# Shaping a minibinder to the small subunit of exodeoxyribonuclease 7

A binder for this site had to cover a stretch of aliphatic and aromatic side chains on helices while accommodating the charged residues and exposed loop backbone beside them. Burying nonpolar surface is generally favorable, but polar groups that lose their water need new partners. The target was the exodeoxyribonuclease 7 small subunit from Alkaliphilus oremlandii, and the binder was a helical miniprotein of 71 residues. All structures and binding effects were computed, not measured.

Target sequence: MESINFEETLKKLEDVVHKLEVEELSLDDSLKIFEEGIGLYRQCSNELNKIEKKISIIIEENEEFKKVPFPHDEEES

Starting binder: SLAERFREVVEELESSKLTIGERLSLVFFKRVLSQAGADEQRRFGRLPIDFLREVSSSSRLREAADRLRRQ

This is the structural model for those sequences.
């Protein structure tokens, strides 16, 4: 199977959301489609995480003073 | 009650600016509320609740999901 890029995966995820919104589905079929959506979401998250890591590396190479960013609101946010 | 807590999650999601993961959770929760009785809602509750916790951008949504999970 071809590698799924972020844009293509996001479009598939939007199609899943639309299906759950408009189609007449049994609860069992709805759960199955929701589980597909979870998988697609995680693919999107993984691809986005890869992009963010690449950007962070580029930033470190060009400006060192920003390599220790302020933490989020600790562990909860 | 479980139905009341599901309604709280839907209301919180609808009152917020939603990411795609939160939209996925919203549409599924609304379907469960419309089609499932209390026992069926319990059968489906953990997976979508755990996913909502995974994707939520706010602590209020995570707390609402935690309340559902404890049911």
């Amino acid at each position: 199977m071809e590698s799924i890029n972020f844009e293509e995966t996001l479009k598939k995820l939007e199609d899943v959301v639309h299906k759950l919104e408009v189609e007449e589905l049994s609860l069992d079929d709805s759960l199955k489609i929701f589980e597909e959506g979870i998988g697609l979401y995680r693919q999107c998250s993984n691809e986005l995480n890869k992009i963010e890591k690449k950007i962070s590396i580029i930033i470190e190479e060009n400006e060192e003073f920003k390599k220790v960013p302020f933490p989020h609101d600790e562990e909860e946010s | 009650s479980l139905a009341e807590r599901f309604r709280e999650v839907v209301e919180e999601l609808e009152s917020s600016k939603l990411t795609i993961g939160e939209r996925l959770s919203l549409v599924f929760f609304k379907r469960v509320l419309s089609q499932a009785g209390a026992d069926e809602q319990r059968r489906f509750g953990r997976l979508p609740i755990d996913f909502l916790r995974e994707v939520s951008s706010s602590s209020r949504l995570r707390e609402a999901a935690d309340r559902l999970r404890r049911q």

Each variant was built on the running best and compared with it. All changes were made in the binder.

## The rim of the hydrophobic face

The first variant carried alanine in place of Gly21, serine in place of Leu26 and alanine in place of Arg42. Gly21 had grazed the target's Tyr41, while the other two had no consistent target contact. The combination was predicted to be neutral, and the starting design remained the running best. Ala21 settled against target Tyr41, but the binder shifted, gaining contacts with target Ile55 and Ile59 while its Arg31 lost hydrogen bonds to the target backbone. These gains and losses may have cancelled.

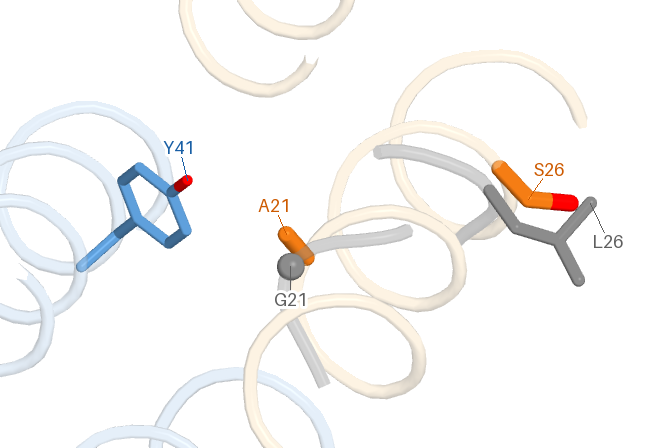
Alanine in place of Gly21 and serine in place of Leu26 are shown with target Tyr41, with old side chains in gray, new ones in orange and target residues in blue. Only one of the repeated predictions is pictured each time, with dashes for its possible hydrogen bonds; the discussion ignores those that don't recur across predictions.

Next came alanine in place of both Pro48 and Ile49, with leucine in place of Arg53, all in the binder's third helix. Only Pro48 had reached the target, brushing its Phe34. Predicted affinity increased, and this variant became the running best. The contacts did not explain why, since Ala48 made the same faint contact and the others still made no lasting one. Removing a proline may have steadied the helix, but no change was tested alone.

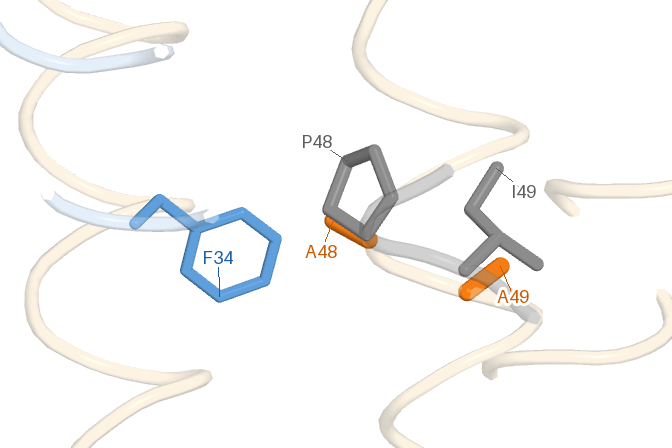
Alanine in place of Pro48 and of Ile49 is shown with target Phe34.

In the second helix, alanine was tried in place of Val27, which had rested against the target's Val17, Leu20 and Glu21. The change was predicted to be slightly beneficial and was carried forward. Of those partners, Ala27 kept only Leu20. A smaller side chain may have fitted more comfortably here, and alanine also favors a helix more than β-branched valine does.

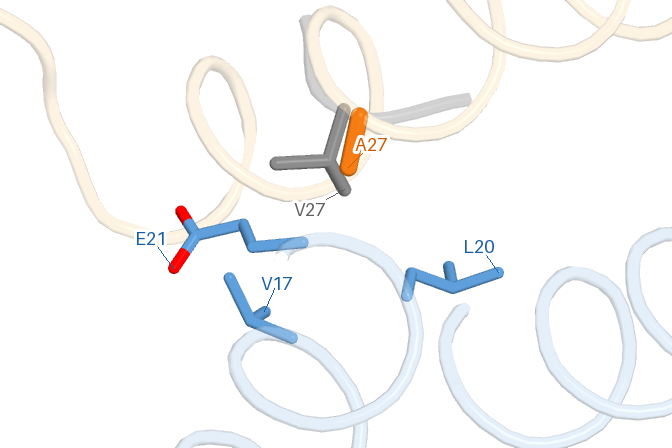
Alanine in place of Val27 is shown with target Val17, Leu20 and Glu21.

## The target's loop and aromatic patch

One variant combined isoleucine in place of Arg31, methionine in place of Val32 and threonine in place of Phe51. Arg31 had hydrogen-bonded to the backbone of target Leu20 and Glu23 and lain against Leu20, Leu25 and Ser30. Val32 had skimmed target Leu27, and Phe51 had covered target Phe34, Ile38 and Tyr41.

Predicted affinity was essentially unchanged, so the changes were dropped. Ile31 retained target Leu20 and Ser30 without the hydrogen bonds, Met32 lightly met target Leu27 and Leu31, and Thr51 no longer reached target Tyr41. New contacts elsewhere, including a hydrogen bond from binder Gln35 to the backbone of target Leu27, may have compensated.

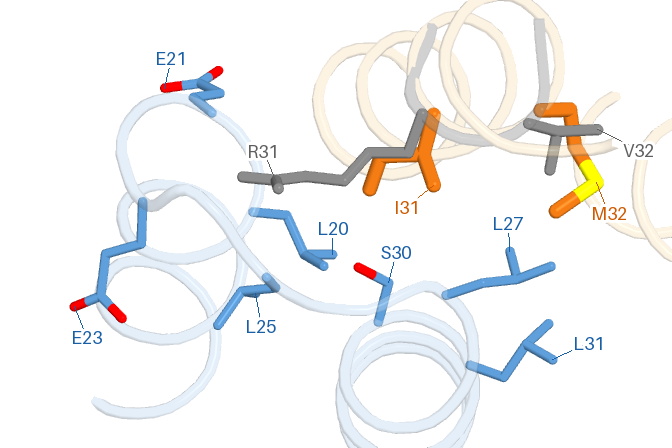
Isoleucine in place of Arg31 and methionine in place of Val32 are shown with target residues including Leu20, Glu23, Leu27 and Ser30.

Alanine was then put in place of Ser25, which had made only glancing contact with target Phe34. This was predicted to be neutral and was not kept. Ala25 met the ring just as lightly, suggesting that the serine hydroxyl had contributed little.

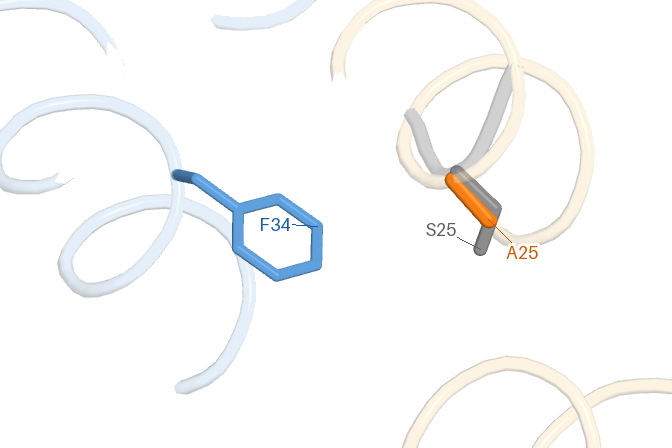
Alanine in place of Ser25 is shown with target Phe34.

Another variant paired isoleucine in place of Ser25, at the edge of target Phe34, with phenylalanine in place of Glu54, which had formed a salt bridge with target Arg42. Predicted affinity decreased sharply, and the running best stood. Ile25 pressed against target Phe34 and Phe54 against target Tyr41, but the salt bridge was gone, and binder Leu47 and Phe51 lost their respective contacts with those rings. The bulkier newcomers may have displaced existing packing, though their effects could not be separated.

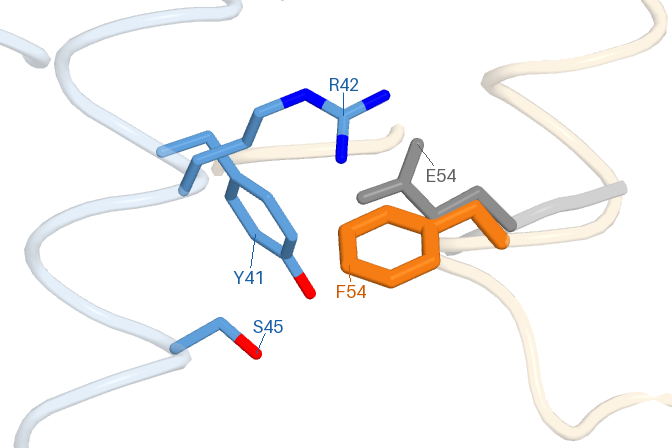
Phenylalanine in place of Glu54 is shown with target Tyr41, Arg42 and Ser45.

Lysine was tried in place of Arg31, the hydrogen-bond donor to the backbone of target Leu20 and Glu23. Predicted affinity hardly moved, and arginine stayed. Lys31 kept the bond to target Glu23 and lay along target Leu20 and Ser30, so another long, cationic side chain appeared adequate in this setting.

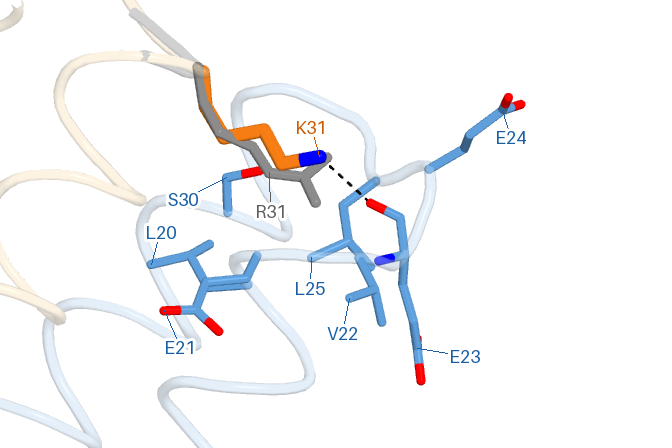
Lysine in place of Arg31 is shown with target Leu20 through Leu25 and Ser30.

The following variant had lysine in place of Arg23 and tyrosine in place of Glu54. Arg23 had leaned on target Val17 and paired with target Glu21, while Glu54 had paired with target Arg42. Together the changes were predicted to be neutral, and neither was retained. Both salt bridges disappeared and Lys23 scarcely reached target Val17, but Tyr54 lay against target Tyr41 and binder Ile20 gained target Leu10. Added packing may have offset the loss, as exposed salt bridges often contribute only modestly.

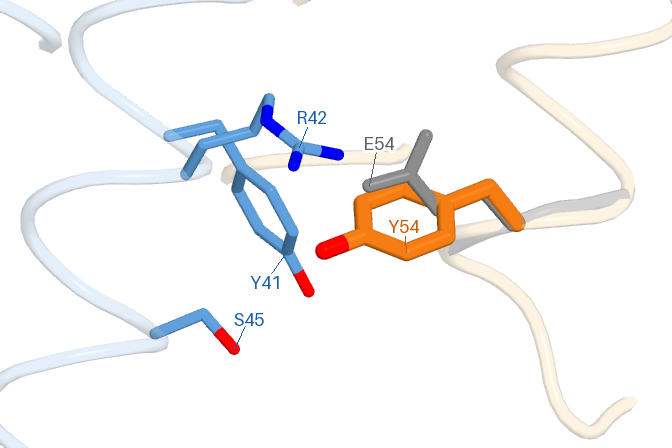
Tyrosine in place of Glu54 is shown with target Tyr41, Arg42 and Ser45.

## The start of the binder's second helix

Alanine in place of Gly21 returned, now with phenylalanine in place of Leu68. The glycine had only skirted target Tyr41, and the leucine, in the fourth helix, had no regular target partner. A slight increase in predicted affinity made this the running best. Ala21 rested on target Tyr41 and binder Ala36 gained target Leu27, while Phe68 stayed off the interface. The added methyl group plausibly filled a small gap, but it had also been part of a neutral variant and was never tested alone.

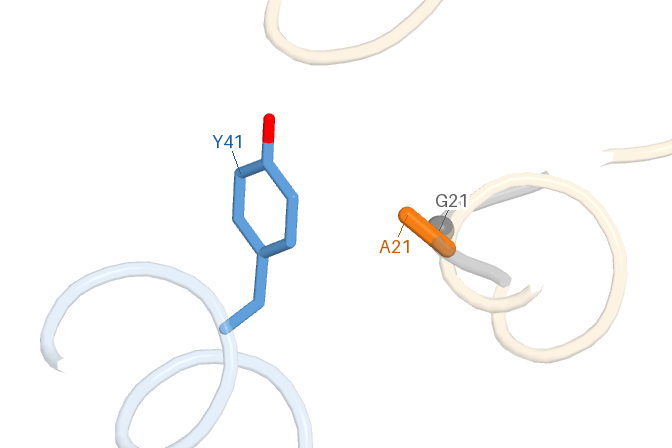
Alanine in place of Gly21 is shown with target Tyr41.

Proline was then introduced in place of Ile20, which had contacted target Leu13, Glu14 and Val17. Predicted affinity increased slightly, and the change was kept. Pro20 held on to the first two partners and gave up Val17. Proline is often well tolerated near the start of a helix, where its missing amide hydrogen matters little, and its rigidity may have helped position this segment.

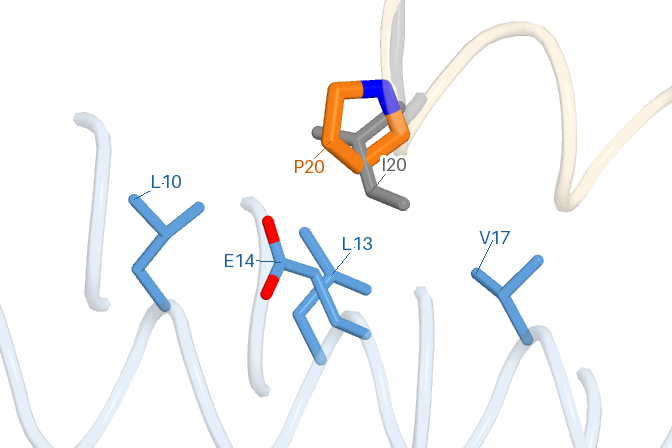
Proline in place of Ile20 is shown with target Leu10, Leu13, Glu14 and Val17.

## The central face and the adjoining loop

The next variant had valine in place of Ala27, lysine in place of Gln35 and serine in place of Arg43. Ala27 had by then been touching target Leu20 and Glu21, Gln35 had hydrogen-bonded to the backbone of target Leu25, and Arg43 had no persistent contact. The set was predicted to be deleterious and was discarded. Val27 kept the same partners, but Lys35 lost the hydrogen bond and only brushed the loop, while binder Arg31 traded packing for new hydrogen bonds. The result agreed with the earlier preference for Ala27, although the other changes may have contributed.

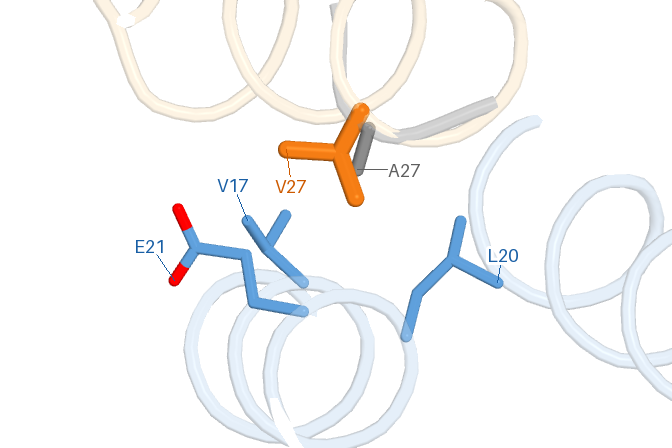
Valine in place of Ala27 is shown with target Val17, Leu20 and Glu21.

Lysine in place of Arg31 was tested again, with the arginine still bonded to the backbone of target Leu20 and Glu23. This time predicted affinity decreased, and the running best was unchanged. Lys31 made the same contacts as before, but binder Pro20 lost target Glu14, binder Ala36 lost target Leu27, and the salt bridge from binder Glu54 to target Arg42 broke. The effect of this conservative change seemed to depend on the rest of the binder, which had since acquired Pro20, Ala21 and Phe68.

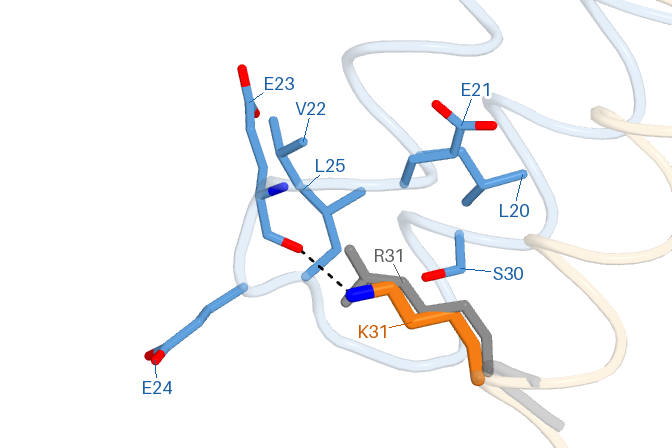
Lysine in place of Arg31 is shown with target residues including Leu20, Glu23, Leu25 and Ser30.

At the neighboring position, phenylalanine went in place of Val32, which had just reached target Leu27. The change was predicted to be strongly deleterious and was not adopted. Phe32 made fuller contact with that leucine, but binder Phe44 lost its own contact with it, and binder Phe28 parted from target Ser30. The rigid ring probably crowded its neighbors, whereas flexible methionine had been tolerated here in an earlier combination.

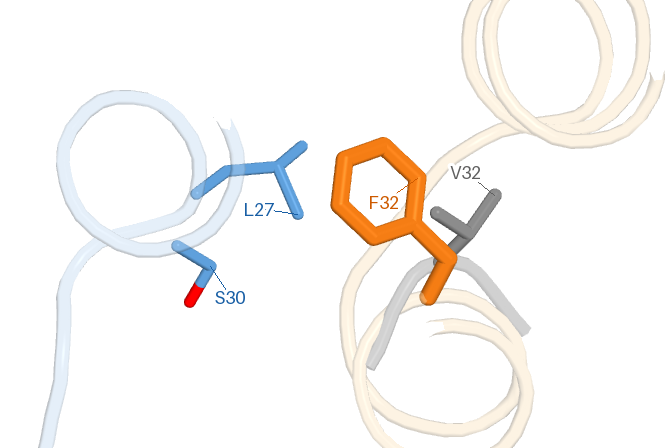
Phenylalanine in place of Val32 is shown with target Leu27 and Ser30.

Another variant brought together phenylalanine in place of Arg23, threonine in place of Leu24 and valine in place of Phe44. Arg23 had engaged target Val17 and Glu21, Leu24 had nestled among target Val17, Phe34 and Gly37, and Phe44 had covered target Leu27 and Leu31. A large decrease in predicted affinity ruled the variant out. The binder could not be placed reliably on the target, leaving its new contacts unknown. Shrinking two hydrophobic residues while removing a charged partner probably undermined the interface, but no single change could be blamed.

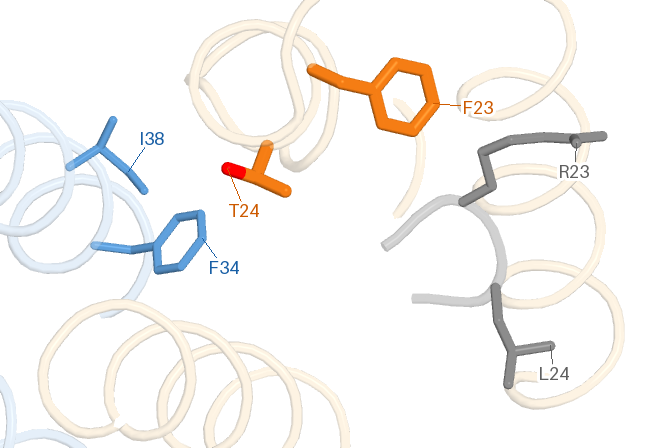
Threonine in place of Leu24 and phenylalanine in place of Arg23 are shown with target Phe34 and Ile38, with the previous binder superimposed on the new pose.

Lysine in place of Arg31 was also combined with leucine in place of Gln35 and alanine in place of Val55. Arg31 had bonded to the target backbone at Leu20 and Glu23, Gln35 had done so at Leu25, and Val55 had touched target Tyr41. The variant was predicted to be slightly beneficial and became the running best. Lys31 retained the bond to target Glu23, Leu35 lay against target Leu27 instead of bonding to the loop, and Ala55 still met target Tyr41. Since lysine alone had been predicted to be deleterious in this background, the gain likely involved one or both companions, perhaps through the new contact between leucines.

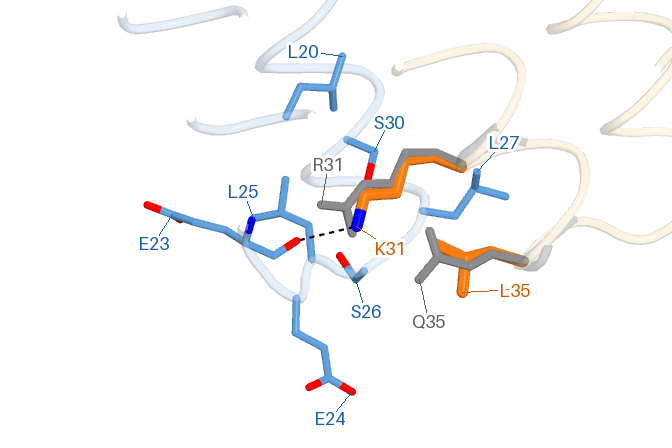
Lysine in place of Arg31 and leucine in place of Gln35 are shown with target Leu20, Glu23 through Leu27, and Ser30.

## The interface as a whole

That variant was the best overall, with a confidently modelled interface and a predicted affinity far above that of the start. It carried Pro20, Ala21, Ala27, Lys31, Leu35, Ala48, Ala49, Leu53, Ala55 and Phe68.

Final binder: SLAERFREVVEELESSKLTPAERLSLAFFKKVLSLAGADEQRRFGRLAADFLLEASSSSRLREAADRFRRQ

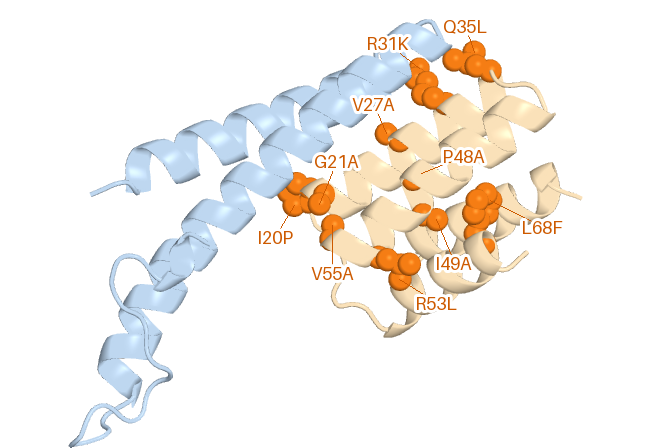
The final complex is shown with the target in pale blue, the binder in pale orange and the side chains that differ from the start as orange spheres.

The predictions favored a binder that kept large hydrophobic side chains at the center of the interface. Leu24 and Phe28 surrounded target Phe34, Phe44 covered target Leu27 and Leu31, and Phe51 spanned target Phe34, Ile38 and Tyr41, although threonine was tolerated there in one combination. Around this center, the favored designs had compact residues: proline at binder position 20 and alanine at 21, 27, 48 and 55. Of these, only Pro20 and Ala27 were tested as single changes.

At the polar margins, the best design kept Arg23 and Glu54 opposite target Glu21 and Arg42, though both salt bridges were lost in one variant without predicted cost. Beside the target's loop, binder position 31 accepted arginine or, depending on context, lysine, and the best combination placed Leu35 against target Leu27. The predictions disfavored phenylalanine at binder position 32, isoleucine at 25 together with phenylalanine at 54, and the joint loss of Arg23, Leu24 and Phe44. Overall, they favored preserving the central hydrophobic contacts and giving them room, rather than adding bulk beside them.